Scientist: The target is a bacterial thioredoxin-dependent peroxiredoxin, an enzyme that reduces peroxides. The site spans the start of a helix, nearby strands and their loops.

Target sequence: MAFPKVGNLAPAFTLPDQNGKKVSLKDFKGKKNVVLYFYPKAKTPGCTVQACGIRDSYKAFEKKDTVVLGVSPDPVDKLKKFEENPKKEEAPLNFTLLSDDGHAIADKYGAWGPKKFMGKEFDGILRTTFIIGKDGRLKHVMDKVKTKTHHDDVLALIDELGLS

Starting minibinder: GPKEMSPEAEERINDEMERLDKLMRSGKLSLKQFREKFRKIVARVPKKVIEEVLEGFGFNLSYEDFTALVREPKLQ

In silico complex, binder last:
Amino acid sequence: MAFPKVGNLAPAFTLPDQNGKKVSLKDFKGKKNVVLYFYPKAKTPGCTVQACGIRDSYKAFEKKDTVVLGVSPDPVDKLKKFEENPKKEEAPLNFTLLSDDGHAIADKYGAWGPKKFMGKEFDGILRTTFIIGKDGRLKHVMDKVKTKTHHDDVLALIDELGLS
Amino acid sequence: GPKEMSPEAEERINDEMERLDKLMRSGKLSLKQFREKFRKIVARVPKKVIEEVLEGFGFNLSYEDFTALVREPKLQ
């Protein structure tokens, strides 16, 4: 499925967070920018690096009036474990994780689709980040995510887009 | 020694597999070279670590399918 068009209202969603509490995109309209990122699976090496980078930089996101929402197909109880212990002997995560069971919201954002490995295609979560303004409109699609610098790359984009 | 790896060692394996995948997609590494390098990783890295790395790539690819692909001579 294609990515939503920059400038359009971002596709709506309501998903449970790691505590089972419903979170809707509309909760942030008029209040916060939203960094919505899709990652394949909690407690895997690349996904953990990405999440820990967000955790360590979260004050910078807050200073830019921005909430970060991490979305994966994992069930709520797995996301809770990921929040509490993202990596052995590491601090817990400090931001919202959303459970997209069945990848329905990933489909709406174009973050589910074919990936090639050794000449064969496999469907899966495409690691993608969406920057949504306070007006609820999509401002940027980051489809080439570098997990180790993701947090810095997103913070720089928020500034470049004039959203801070 | 035991097949269990530290988190730091698992991260290094993830980085190596990501680098190899990127090189293959860019055309800087042939499929044959890619297969050979992945076979070495499979030989020395616990199954669970390989599974976690593959899941984090989002390939929806079982360990069994992955190992078959790295051993299959007709993937060129």

Colleague: In the starting model, the binder's hydrophobic side chains gather around target Phe117, Met118 and Phe122, while its acidic ones pair with target Lys41, Lys87 and Lys148. All structures and shifts in binding here come from computation, not measurement.

Scientist: What happens in the first round, with glutamate 10 and glutamate 52 both to asparagine?

Colleague: There is a predicted gain, and this becomes the working design. Binder Glu52 only grazes target Thr44 and Pro45, whereas the shorter Asn52 rests against Thr44 and hydrogen-bonds to the Lys43 backbone. Binder Asn10 just brushes target Pro45. The hydrogen bond may help, but neither edit is isolated.

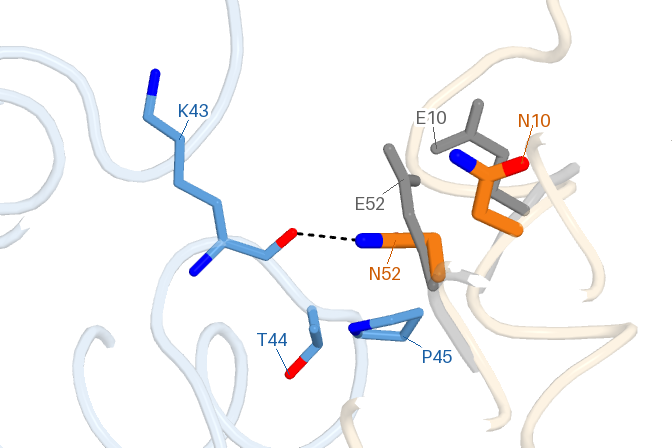
Glutamates 10 and 52 (gray) to asparagine (orange), with target Lys43, Thr44 and Pro45 (blue). The close-ups each come from a single predicted structure, whose polar contacts are dashed; a bond that most other predictions lack is treated as absent in the text.

Scientist: Leucine 61 to valine, with leucine 75 to methionine?

Colleague: The modelled interaction gets weaker, so both are dropped. Binder Leu61 reaches target Phe117 and Phe122, but the shorter valine keeps only Phe122. Position 75 loses its faint touch on target Met118. Reduced hydrophobic coverage is a plausible cause.

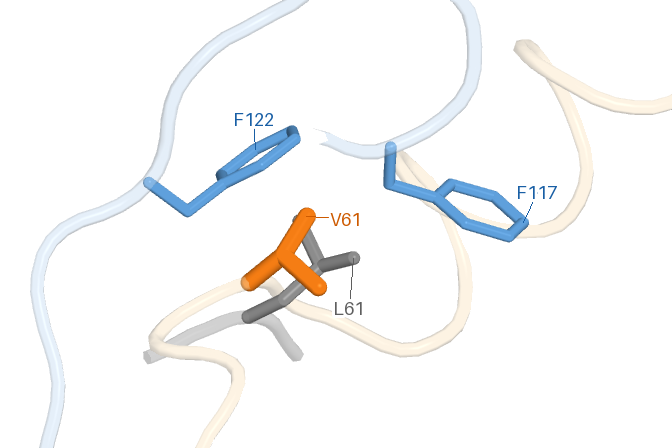
Leucine 61 to valine, with target Phe117 and Phe122.

Scientist: What about methionine 24 to phenylalanine and phenylalanine 57 to leucine?

Colleague: That variant is predicted to bind more tightly, and both edits stay. Position 57 keeps its backbone hydrogen bond to target Lys115, while position 24 stops brushing target Met118. The benefit may be indirect: binder Asn60 now meets target Phe122, and binder Leu61 and Asp65 engage target Lys120.

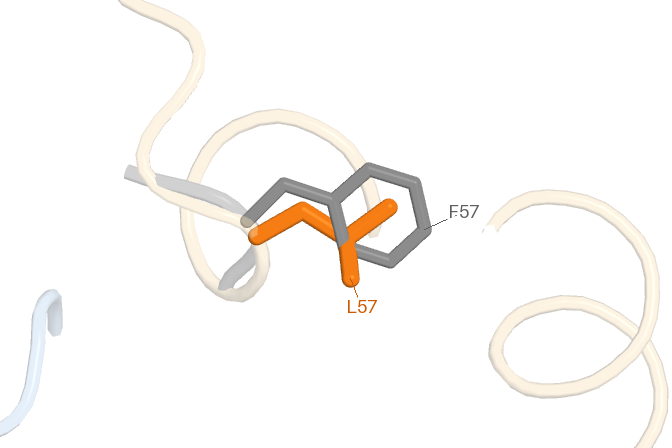
Phenylalanine 57 to leucine.

Scientist: Aspartate 15 to glutamine, plus phenylalanine 38 to methionine?

Colleague: A large predicted loss. In the working design, Asp15 forms a salt bridge with target Lys148, and Phe38 lies against target Phe117. The edits remove a charge and a ring, but the variant cannot be placed reliably, so its contacts are unknown.

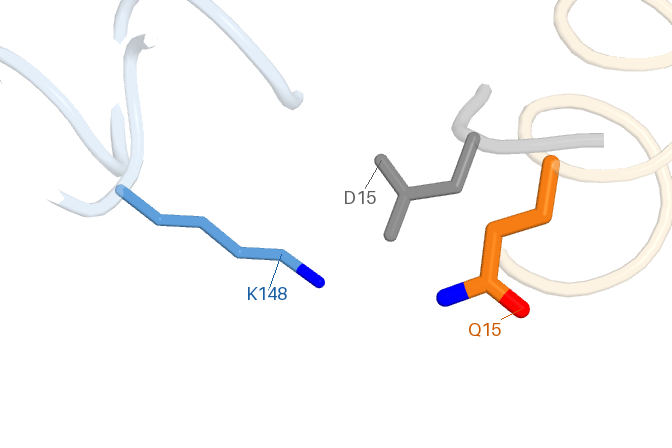
Aspartate 15 to glutamine, with target Lys148.

Scientist: And aspartate 15 to glutamate, with phenylalanine 59 to alanine?

Colleague: Predicted binding is far weaker, with no dependable structure of the complex. Glutamate preserves the charge, while alanine removes a ring that covers target Lys115 and Phe122. I suspect the missing ring, though glutamate's extra length could also matter.

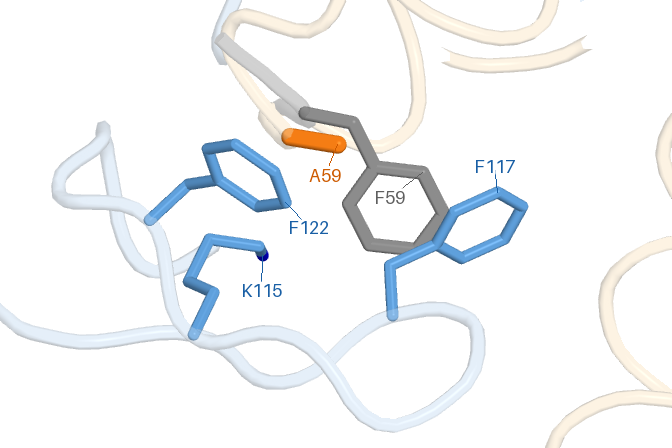
Phenylalanine 59 to alanine, with target Lys115, Phe117 and Phe122.

Scientist: How do lysine 40 to arginine and phenylalanine 59 to leucine fare?

Colleague: The modelled interaction gets much weaker. Neither residue at position 40 holds a target contact. Binder Leu59 meets target Phe117 instead of Lys115 and Phe122, and binder Leu69 and Val70 lose Phe117. This suggests that the ring at 59 organizes the surrounding packing.

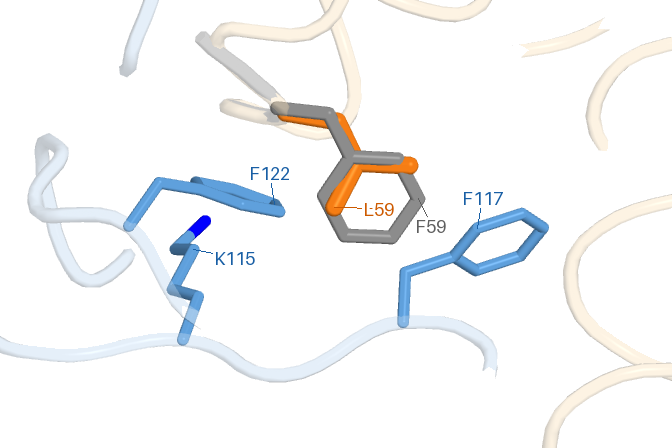
Phenylalanine 59 to leucine, with target Lys115, Phe117 and Phe122.

Scientist: Aspartate 21 to alanine and asparagine 52 to threonine?

Colleague: Together they give a steep predicted loss. Binder Thr52 still touches target Thr44 but lacks the hydrogen bond to Lys43, perhaps needing the amide's reach. Position 21 stops grazing target Lys116 and Phe117, and contacts with target Lys120 and Phe122 are lost elsewhere.

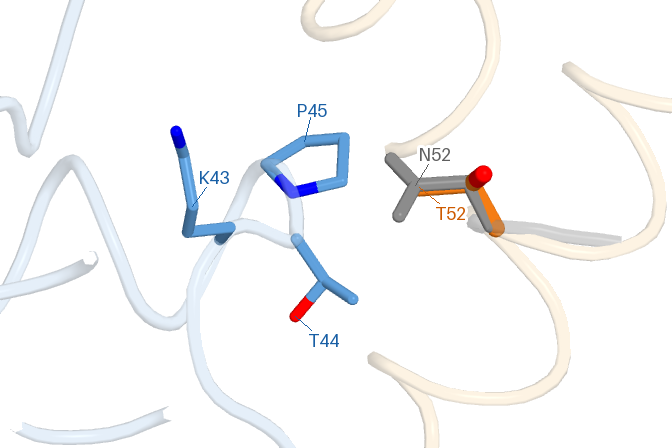
Asparagine 52 to threonine, with target Lys43, Thr44 and Pro45.

Scientist: What of a round with glutamate 55 to alanine and aspartate 65 to glycine?

Colleague: It is predicted to bind more weakly. Each edit removes a salt bridge, to target Lys41 and Lys120 respectively, although binder Ala55 still touches Lys41. Glycine may also loosen the binder's fourth helix.

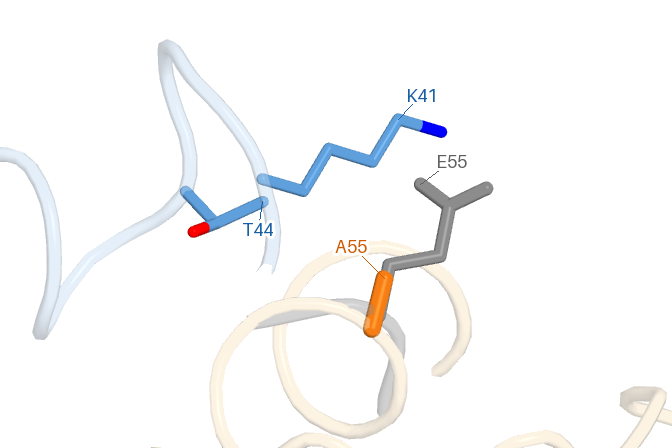
Glutamate 55 to alanine, with target Lys41 and Thr44.

Scientist: Valine 53 to phenylalanine, alongside leucine 69 to arginine?

Colleague: The predicted loss is large, and the binder's placement uncertain. Beforehand, binder Val53 sits against target Pro45, and binder Leu69 against target Phe117, Met118 and Lys120. A bulky ring might crowd the first spot, and a positive charge probably suits the second poorly.

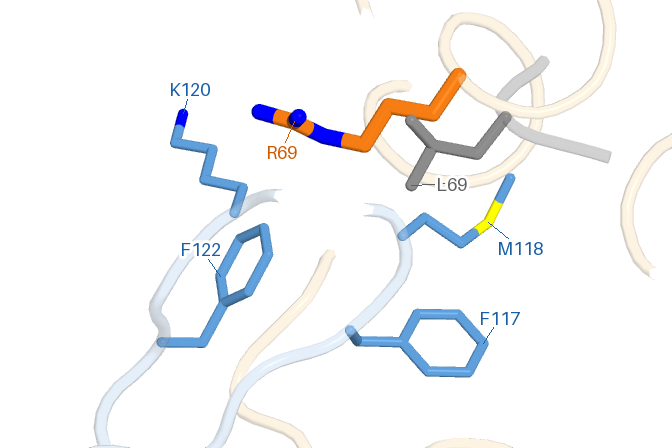
Leucine 69 to arginine, with target Phe117, Met118, Lys120 and Phe122.

Scientist: Glutamate 11 to tyrosine and phenylalanine 38 to tryptophan?

Colleague: Predicted binding is about unchanged, so the working design stands. Binder Tyr11 adds packing against target Pro45 and Thr48 but gives up the salt bridge to Lys87, which also loses binder Pro7 and Glu8. Binder Trp38 retains target Phe117. The gains and losses may cancel.

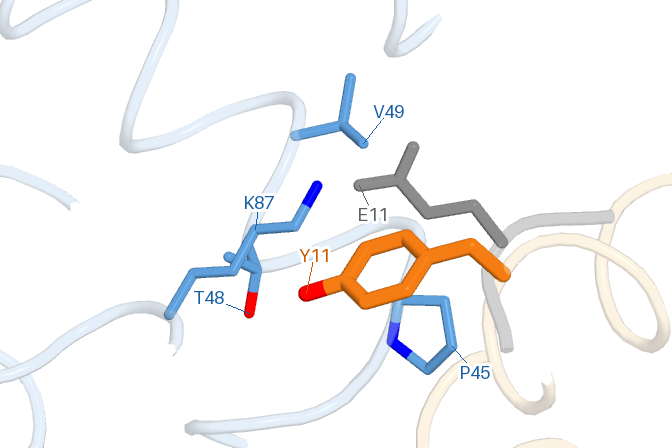
Glutamate 11 to tyrosine, with target Pro45, Thr48, Val49 and Lys87.

Scientist: Suppose glutamate 55 and leucine 61 both go to tyrosine?

Colleague: The modelled interaction weakens sharply, and no trustworthy arrangement emerges. Tyrosine cannot replace the salt bridge from binder Glu55 to target Lys41, and may be too bulky where binder Leu61 nestles among target Phe117, Lys120 and Phe122.

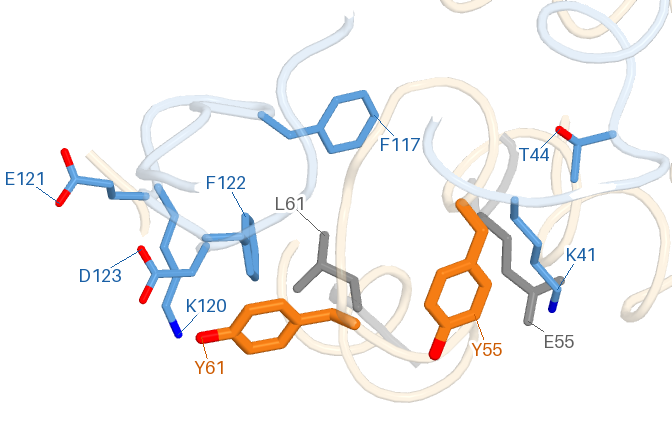
Glutamate 55 and leucine 61 to tyrosine, with target residues including Lys41, Phe117, Lys120 and Phe122.

Scientist: Phenylalanine 34 to leucine, with leucine 69 to phenylalanine?

Colleague: That is predicted to bind much more weakly. Both positions keep target Met118 but let go of Phe117, and binder Asn60 loses target Phe122 and Asp123. New contacts from binder Asp21 and Phe24 apparently do not compensate.

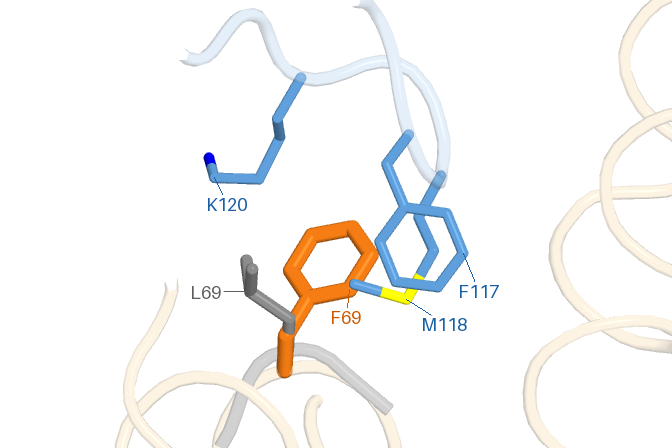
Leucine 69 to phenylalanine, with target Phe117, Met118 and Lys120.

Scientist: And glycine 56 to asparagine, plus asparagine 60 to tryptophan?

Colleague: A heavy predicted loss, without a reliable placement. In the working design, the Gly56 backbone hydrogen-bonds to target Arg127, while binder Asn60 touches target Phe122 and bonds to the Asp123 backbone. Either spot may lack room for a larger residue.

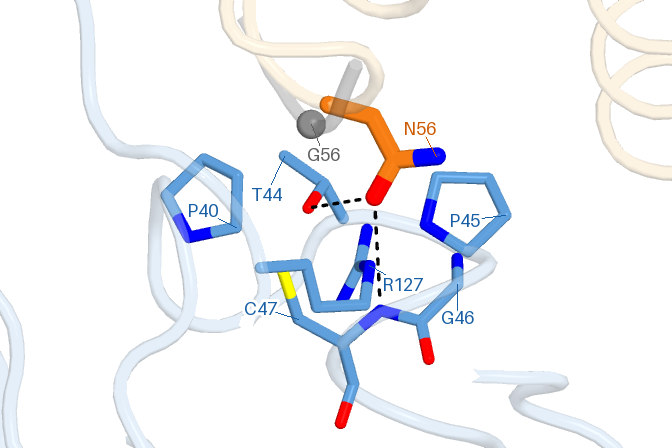
Glycine 56 to asparagine, with target residues including Thr44, Cys47 and Arg127.

Scientist: Glutamate 11 to methionine and valine 70 to tryptophan?

Colleague: The modelled interaction gets weaker. Binder Met11 spreads over target Pro45, Gly46, Val49 and Lys148 but forfeits the Lys87 salt bridge. Position 70 shifts from target Phe117 to Met118. Touching more residues need not help.

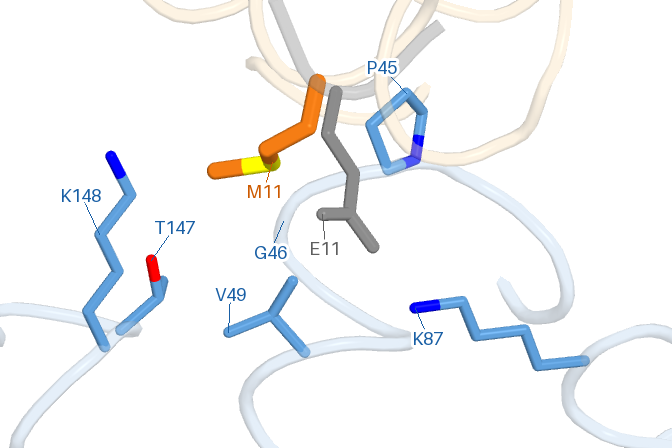
Glutamate 11 to methionine, with target residues including Pro45, Val49, Lys87 and Lys148.

Scientist: What about arginine 25 to lysine and phenylalanine 34 to alanine?

Colleague: The modelled interaction gets stronger, and both join the working design. Binder Lys25 preserves the hydrogen bond to the target's Lys116 backbone. Binder Ala34 loses target Phe117 and only skims Met118, but binder Phe24 and Phe38 now settle against that methionine. Removing the ring may let them close in, although binder Asp65 loses its salt bridge.

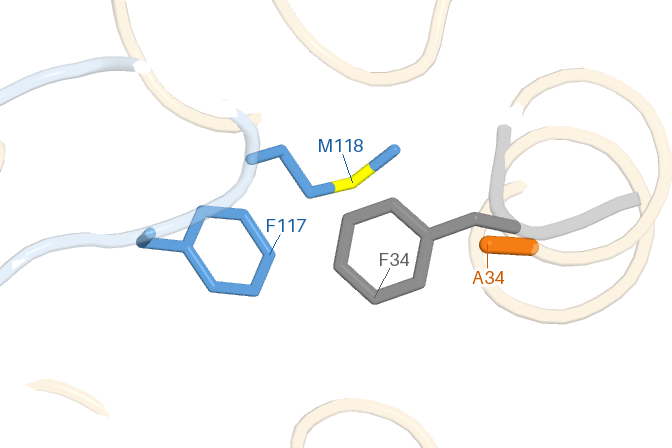
Phenylalanine 34 to alanine, with target Phe117 and Met118.

Scientist: Proline 7 to aspartate, with phenylalanine 38 to lysine?

Colleague: This round brings a large predicted loss, and the binder sits differently. Position 7 leaves target Lys87, and position 38 leaves target Phe117 and Met118. Burying a charged lysine on that hydrophobic patch is probably costly.

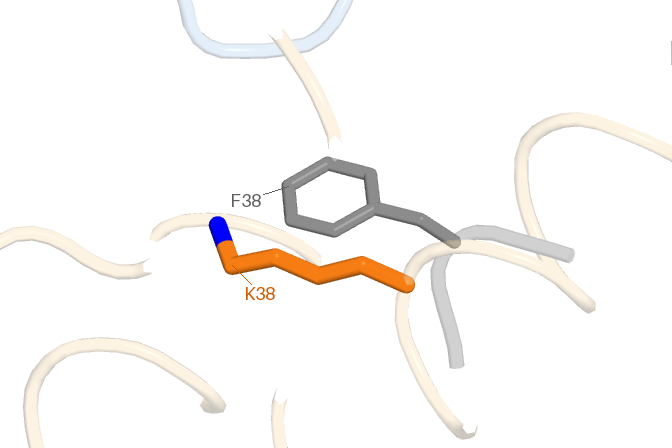
Phenylalanine 38 to lysine, with the old binder overlaid on the new pose.

Scientist: Phenylalanine 38 to methionine and glycine 56 to serine?

Colleague: Predicted binding falls steeply. Binder Met38 keeps target Phe117 and Met118. Binder Ser56 retains target Arg127, touches Thr44 and hydrogen-bonds to the Gly46 backbone, but binder Asn52 loses target Lys43 and Thr44. Serine may be displacing a more useful neighbour.

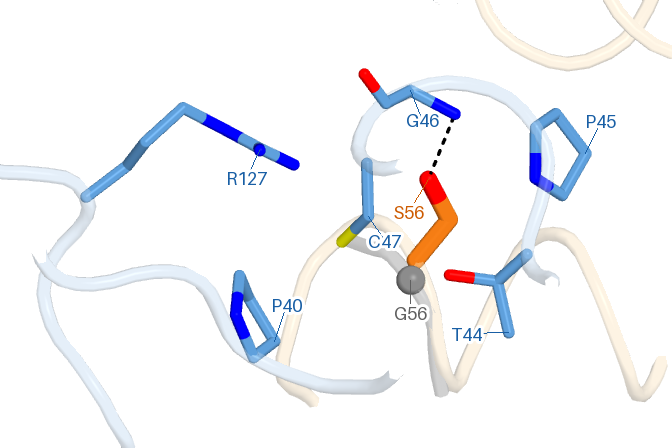
Glycine 56 to serine, with target residues including Thr44, Gly46 and Arg127.

Scientist: Which design is best overall?

Colleague: The working design carrying Asn10, Phe24, Lys25, Ala34, Asn52 and Leu57. It is predicted to bind far more tightly than the start, with a confidently modelled interface.

Final sequence: GPKEMSPEANERINDEMERLDKLFKSGKLSLKQAREKFRKIVARVPKKVIENVLEGLGFNLSYEDFTALVREPKLQ

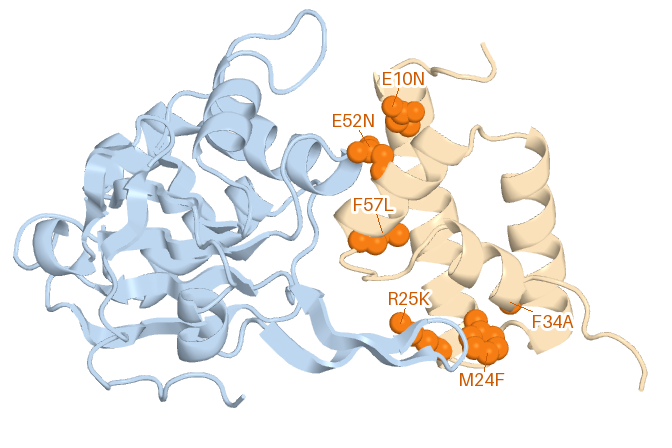
The final complex, with the target pale blue, the binder pale orange and side chains differing from the start as orange spheres.

Scientist: So what does this target want from a binder?

Colleague: The predictions favor close-fitting hydrophobic cover for target Phe117, Met118 and Phe122: aromatic rings at binder positions 38 and 59, leucines at 61 and 69, and valine at 70, while 34 can be small. They also favor binder Asn52 and Gly56 for hydrogen bonds to target Lys43 and Arg127, and acidic residues at binder positions 15 and 55 facing target lysines. Position 11 appears to accept glutamate or tyrosine.

They disfavor positive charge at binder positions 38 and 69, a smaller residue at 59, and a side chain at 56. Because the edits come in pairs, each single-position preference remains an inference.